# Mutations in a minibinder against a probable nicotinate-nucleotide adenylyltransferase

The target is a probable nicotinate-nucleotide adenylyltransferase from Hyphomicrobiales.

Target sequence: MSRSPNHGTRIPPIEPGMTIGLYGGSFNPPHDGHRHVALTGLKRLELDKIWCLVTPGNPLKNNSSLPRLEERLEQTANMMDHPSISLTGLEQQLSSGYSAKTILWLTRKYPQNRFVWLMGADNLANFHHWRQWKRIFATLPIAIIDRPGYSLSPLSSKAAQTYQRWRLPEKEAKGLSANRGPCWVFLHGPRSHLSSTLLREKKRKGEGTGNSLDNVT

Starting binder: MDFSKMSLEELDAYAIEQGVADLYFIANQAPAGEDLAKVLEGDMDPEEKELFEAMREKFRKERLENQ

Co-folded model of the target and the binder:
């Protein structure tokens, strides 16, 4: 049994040749969906480590309702509970302010390492609103991890359309970290058994309107 | 500034100084080049575009010389 290492605001241990998935978020609170993304990335991409980059907060916003960075780091370490998934608030140490700057710093600092950016499919739909999002796609490989029950719209997003010629087939996902940007993959999740069960129950009970499916989007 | 007369080292130093160090890294990673440059066009002002194109051309020449 091993829990996830919590590195405070320091850079986790790193050695030349390691492949590392970068998973940014507020983790407030951390939950099974976050763990699903991290574990899927670690396993399906065959990465050595996942670094959960826990955001320090938005200095331009009121962060009074956001638990302290140290508390979120500890809560996330407990949720992830995996020795190859590390927690770090290194963005606070870097004073980077946004993901593109952090990614640039890491890729220049560690040229003998391969980094992959991880995000859930729910983030892809709005990724084109992120600061320098096109440059992020151009800088490193990206893995989009589907979630059970999420809408089908992520692949129609502006980001997916803009970079569609650099999309890899899902069966090539384990080679993603050997690529440089731009390069991305979408990892489908298992079919939602809950959704299938709900549809069958609605047919049995005579709820043939399908209105609940219309509201999923 | 005439970026075509600068070395890759000089261009990288300039990119760092201007806060666009990512353009050097991206220019080195762009094997086809032209399609990626077109995608990034809206994210670059005219000087950044000139800098980026100059770095891409120098990396292209460097790769051909190392074949």
């Amino acid at each position: 049994m091993s829990r996830s290492p919590n590195h405070g605001t320091r850079i986790p241990p790193i050695e030349p040749g390691m492949t590392i998935g970068l998973y940014g978020g507020s983790f407030n609170p951390p939950h099974d969906g976050h763990r699903h993304v991290a574990l899927t990335g670690l396993k399906r991409l065959e990465l050595d480590k996942i670094w959960c980059l826990v955001t320090p907060g938005n200095p331009l916003k009121n962060n009074s309702s956001l638990p302290r960075l140290e508390e979120r780091l500890e809560q996330t370490a407990n949720m992830m509970d995996h020795p190859s998934i590390s927690l770090t608030g290194l963005e606070q140490q870097l004073s980077s302010g946004y993901s593109a700057k952090t990614i640039l710093w890491l890729t220049r600092k560690y040229p003998q390492n391969r980094f992959v950016w991880l995000m859930g499919a729910d983030n892809l739909a709005n990724f084109h609103h992120w600061r320098q999002w096109k440059r992020i796609f151009a800088t490193l490989p990206i893995a989009i991890i589907d979630r059970p029950g999420y809408s089908l719209s992520p692949l129609s997003s502006k980001a997916a359309q803009t970079y569609q010629r650099w999309r890899l087939p899902e069966k090539e996902a384990k080679g993603l970290s050997a690529n440089r940007g731009p390069c991305w993959v979408f990892l489908h999740g298992p079919r939602s058994h809950l959704s299938s069960t709900l549809l069958r129950e609605k047919k049995r009970k005579g709820e043939g309107t399908g209105n609940s499916l219309d509201n999923v989007t | 500034m005439d970026f075509s007369k600068m070395s890759l080292e000089e261009l990288d130093a300039y990119a760092i100084e201007q806060g666009v160090a990512d353009l050097y890294f991206i220019a080195n990673q762009a094997p086809a080049g032209e399609d990626l440059a077109k995608v990034l066009e809206g994210d670059m002002d005219p000087e950044e575009k000139e800098l980026f194109e100059a770095m891409r051309e120098k990396f292209r020449k460097e790769r051909l010389e190392n074949q």

All structures and effects on binding described here are computed predictions, not measurements.

## D12->Y

Replacing D12 with tyrosine in the binder's first helix is predicted to diminish binding greatly. The aspartate forms a salt bridge with target R108, whereas the mutant cannot be placed reliably on the target. Lost charge, added bulk or both may be responsible. The starting binder remains the reference, the best design so far, from which each new mutant is made and against which it is judged.

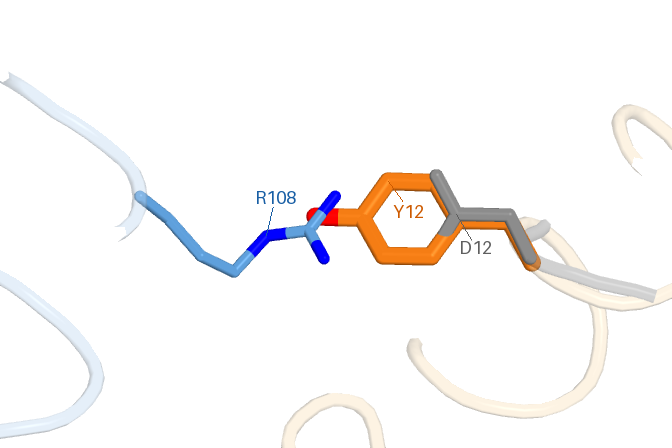
D12->Y is overlaid on the reference pose near target R108, with the old side chain gray, the new one orange and target residues blue. These views use one predicted model apiece and draw its polar contacts as dashes; some don't hold up in repeat predictions, and the text doesn't count them.

## G42->E

Predicted binding is improved by G42->E in helix 3. The glycine has no lasting contact with the target, but glutamate reaches target K134 and forms a salt bridge. Binder D43 also gains a salt bridge to that lysine and binder V39 settles against it, although binder A21 loosens its contact with target R108. Surrounding the lysine with complementary groups probably explains the gain. This mutant becomes the reference.

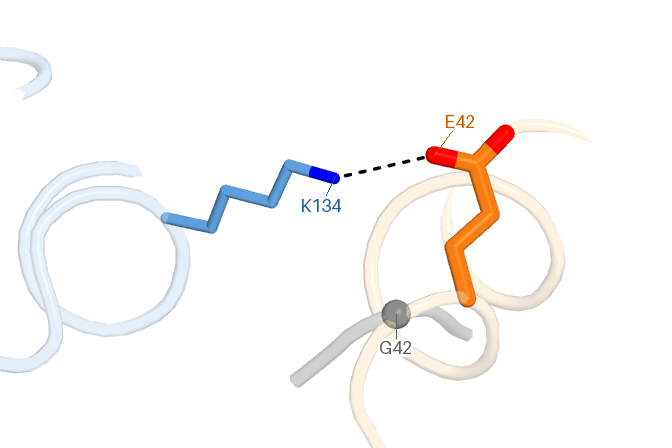
G42->E is shown beside target K134.

## D12->E + A21->E

The calculation favors D12->E + A21->E. Binder position 12 keeps its salt bridge with target R108, now through a longer side chain. In helix 2, where A21 only grazes target L104 and R108, E21 rests against both and pairs with the arginine's charge. Glutamate seems suited to this patch because it offers methylene groups for packing as well as an acidic tip. Neither mutation can be credited alone, and both are carried forward.

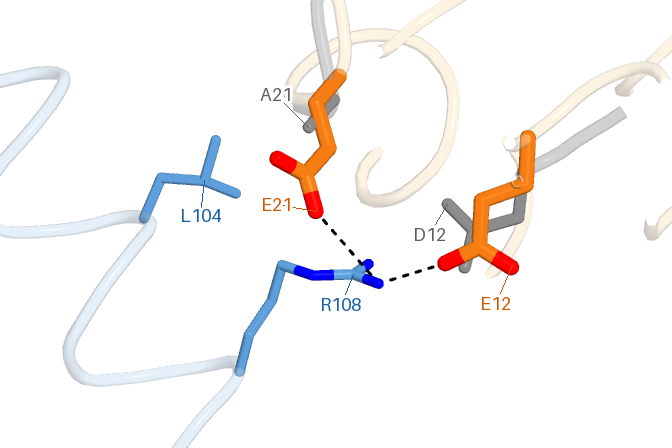
D12->E + A21->E appears with target L104 and R108.

## E12->V

With E12->V, the design is much less likely to bind, by the model. Valine is short and uncharged, and it replaces the salt bridge to target R108 with no persistent contact. Since tyrosine also fares badly here, while both acids pair with the arginine, negative charge appears to be what the position needs. The reference keeps E12.

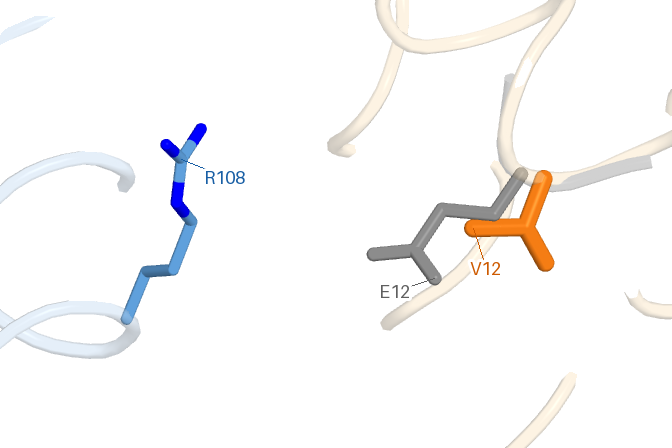
E12->V is drawn next to target R108.

## V39->Y

V39->Y, in helix 3, is expected to hurt binding severely. The valine nestles among target K134, Y163 and W166, and its backbone forms a hydrogen bond with K134. The mutant has no dependable bound arrangement to inspect, but a plausible inference is that a site fitted to a compact, branched side chain cannot accommodate a phenol ring. V39 stays.

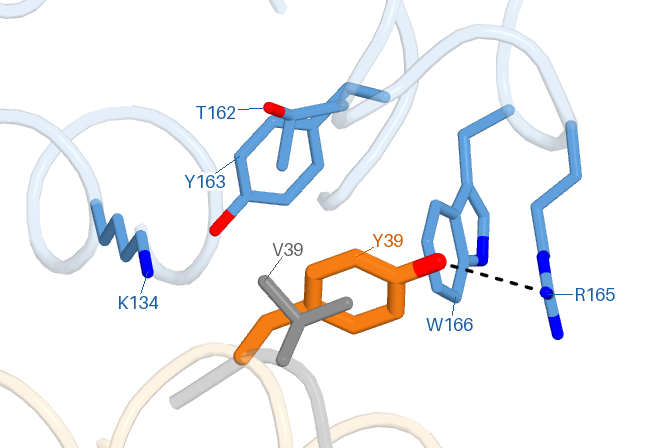
V39->Y is shown among target K134, T162, Y163, R165 and W166.

## I26->Y + L36->K

The pair I26->Y + L36->K is strongly disfavored by the calculation. In the reference, I26 of helix 2 lies against target R135 and A138, while L36 of helix 3 occupies a largely nonpolar site formed by target A138, Y163, W166 and P182. The model finds no convincing placement for the mutant. Burying a lysine could be costly, and tyrosine could crowd the isoleucine's site, but the effects cannot be separated. Neither mutation is kept.

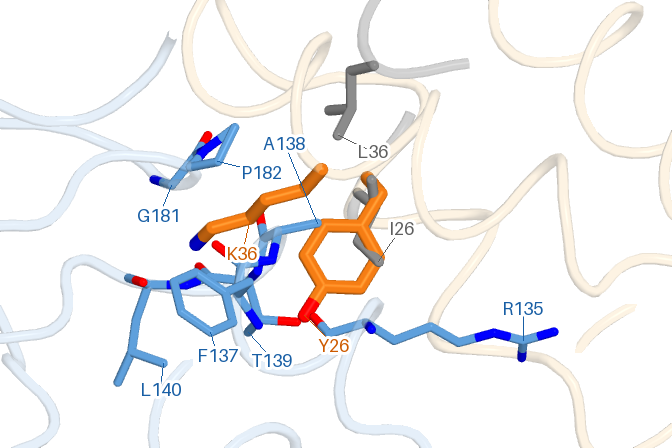
I26->Y + L36->K is overlaid on the reference pose, with target R135, A138, T139 and P182 among the residues drawn.

## D22->G + D45->T

Together, D22->G + D45->T are predicted to boost binding. D22, in helix 2, touches target L104 and R135 and forms a salt bridge with the latter; glycine retains only a glancing contact with L104. Binder position 45 lies in a loop and has no regular target partner before or after. Binder F25 also loses contact with target R108. These contacts do not explain the improvement, and either mutation could be its source. Both enter the reference.

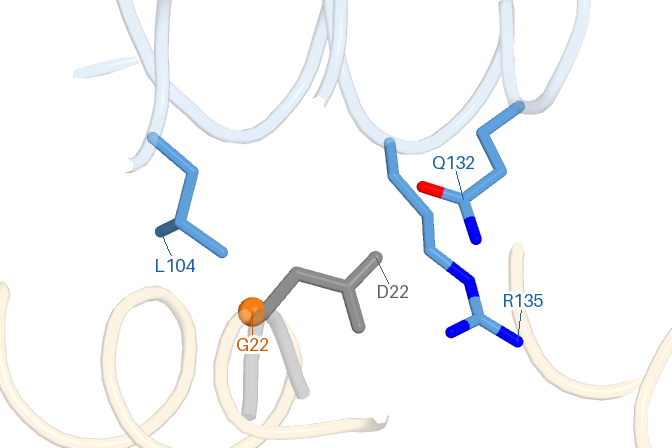
D22->G is shown with target L104, Q132 and R135.

## E21->Q + F25->R

Predicted binding is sharply reduced by E21->Q + F25->R, both in helix 2. In the reference, E21 lies along target L104 and R108, and the F25 ring covers target L104, T107 and T139. How the mutant would sit is uncertain. It removes an acid and adds a base near the target's arginines while giving up an aromatic surface, so both repulsion and poorer packing are plausible. E21 and F25 are retained.

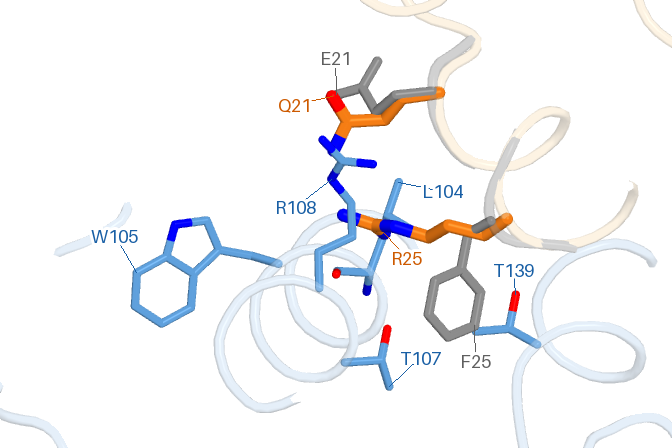
E21->Q + F25->R is superimposed on the reference pose beside target L104, W105, T107, R108 and T139.

## G33->N

The loop mutation G33->N makes the design more likely to bind, by the model. Glycine makes no sustained target contact, while asparagine brushes target W166 and P182. Nearby, binder Q29 gains a hydrogen bond to the backbone of target G181. Because the asparagine's own contacts are so light, the benefit may be indirect, through a loop shape that positions Q29 better. N33 joins the reference.

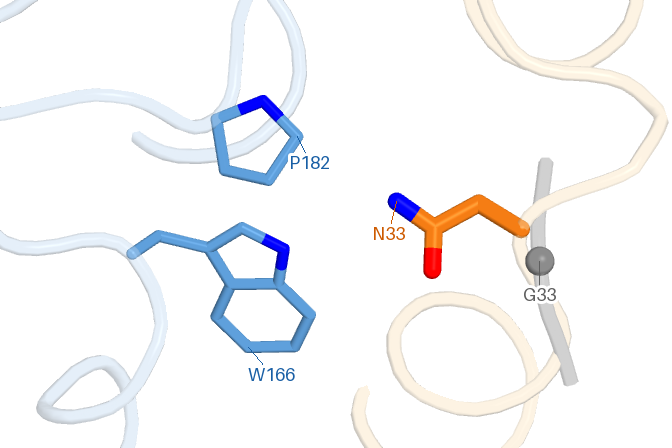
G33->N appears beside target W166 and P182.

## G22->L + L36->F

A large loss of binding is predicted for G22->L + L36->F. Binder position 22 trades its faint contact with target L104 for packing against target R135 and T139. F36 meets the same target residues as the leucine it replaces (A138, Y163, W166 and P182), but binder Q29 loses its hydrogen bond to target G181. Extra bulk at either position may shift the binder enough to spoil the fit elsewhere. The reference is unchanged.

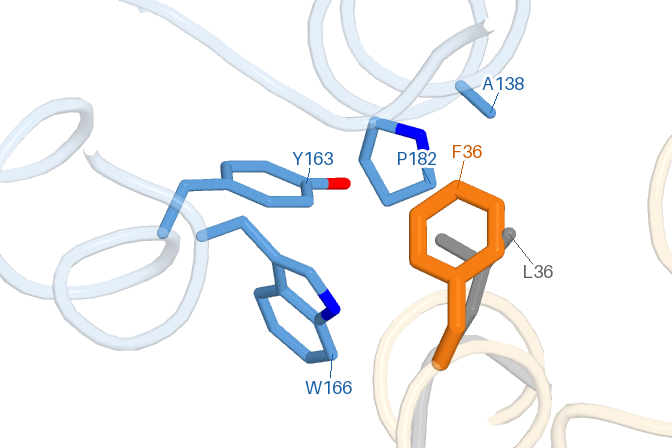
L36->F is drawn among target A138, Y163, W166 and P182.

## N33->T + E48->K

The calculation heavily disfavors N33->T + E48->K. Both original residues touch the target only lightly in the reference: N33 at target W166 and P182, and E48, from helix 4, at target R135. Even so, the mutant yields no trustworthy complex. Lysine may repel the arginine, or the branched threonine may distort the loop. Both mutations are set aside.

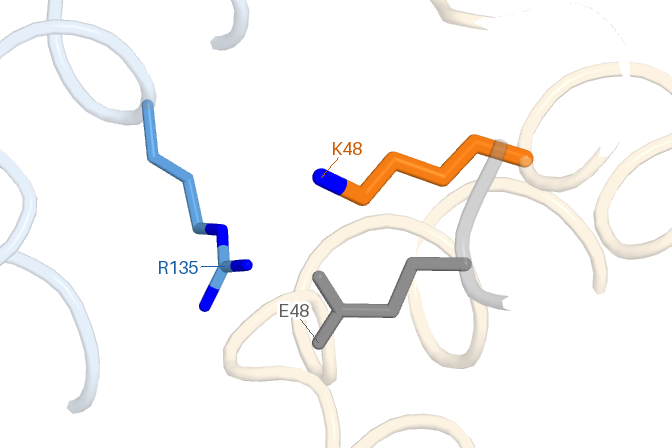
E48->K is shown near target R135.

## G22->F + L23->E

G22->F + L23->E, in helix 2, is expected to hurt binding. Where glycine only skims target L104, phenylalanine spreads over target A100, L104, Q132, R135 and T139. E23 replaces the leucine's packing against target R135 with a salt bridge, and binder F25 regains contact with target R108. In helix 3, however, L36 loses its packing with target Y163, and D43 its packing with target K134. Gains along one helix may thus come at the expense of the next. The reference keeps G22 and L23.

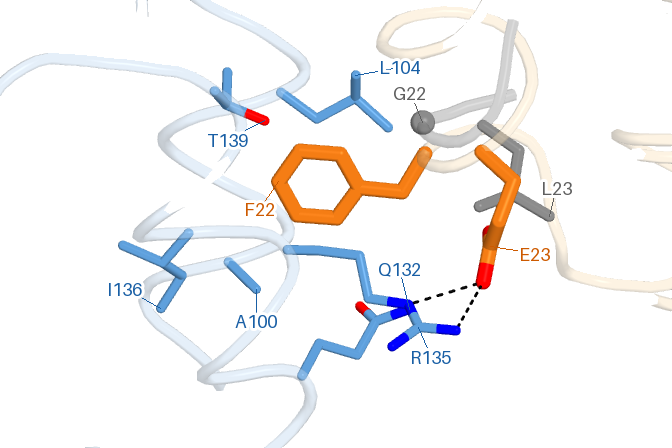
G22->F + L23->E appears with target A100, L104, Q132, R135, I136 and T139.

## Q29->L

Predicted binding is reduced by Q29->L in helix 2. The glutamine forms hydrogen bonds with the target backbone at A138, T139 and G181 and leans on target R180. Leucine touches T139 and R180, but its side chain cannot form hydrogen bonds. It probably covers polar backbone groups without satisfying them. Q29 is retained.

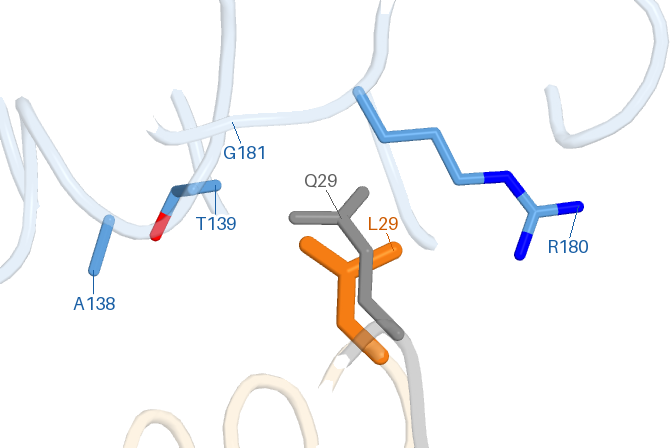
Q29->L is shown with target A138, T139, R180 and G181.

## L40->A

The helix 3 mutant L40->A is far less likely to bind, by the model. Leucine fits against target K134, R135 and A138; with alanine, no well-defined binding mode emerges. Lysine and arginine have long hydrocarbon stems that can serve as packing surfaces, and a methyl group is presumably too small to fill the space beside them. L40 stays.

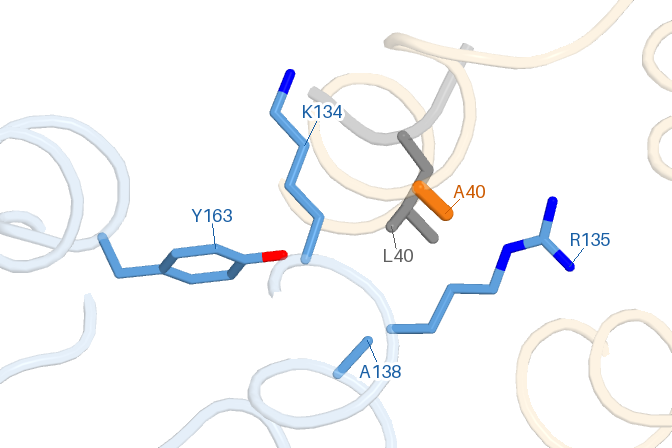
L40->A is overlaid on the reference pose near target K134, R135, A138 and Y163.

## L36->P

L36->P is predicted to diminish binding drastically. The leucine sits against target A138, Y163, W166 and P182, and without it the binder's position on the target becomes uncertain. Proline has less reach and lacks the backbone NH used in helical hydrogen bonds, so it may both underfill the site and disturb helix 3. The reference keeps L36.

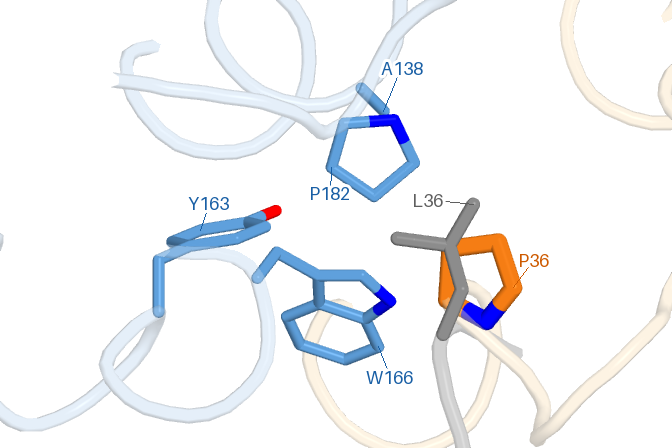
L36->P is superimposed on the reference pose among target A138, Y163, W166 and P182.

## D12->E + A21->E + D22->G + G33->N + G42->E + D45->T

The best design in the series is the reference established with G33->N, which combines these mutations. Its predicted binding is greatly improved over that of the starting binder, and its interface is modelled with confidence.

Final binder: MDFSKMSLEELEAYAIEQGVEGLYFIANQAPANEDLAKVLEEDMTPEEKELFEAMREKFRKERLENQ

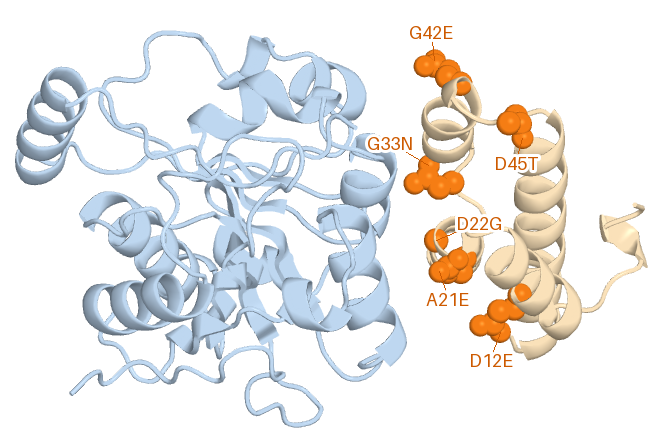
The whole final complex is shown with the target pale blue, the binder pale orange and the side chains that differ from the start as orange spheres.

## What this target wants from a binder

The predictions favor acidic binder residues facing the target's basic ones: E12 at R108, with E21 nearby, and E42 and D43 at K134. Binder D35 also pairs with target R165, although no mutant tests it.

For packing, they favor the binder's L36, V39 and L40, together with L23, F25 and I26, whose support comes only from double mutants. Binder position 29 does better with an amide that can bond to the target backbone than with leucine, and loop position 33 does better with asparagine than with glycine.

The calculations argue against removing the charge at binder position 12, enlarging V39, shortening L40 or placing proline at 36. Less directly, the double mutants caution against positive charges at 25, 36 and 48 and added bulk at 22, 26 and 36, even where a larger side chain touches more of the target.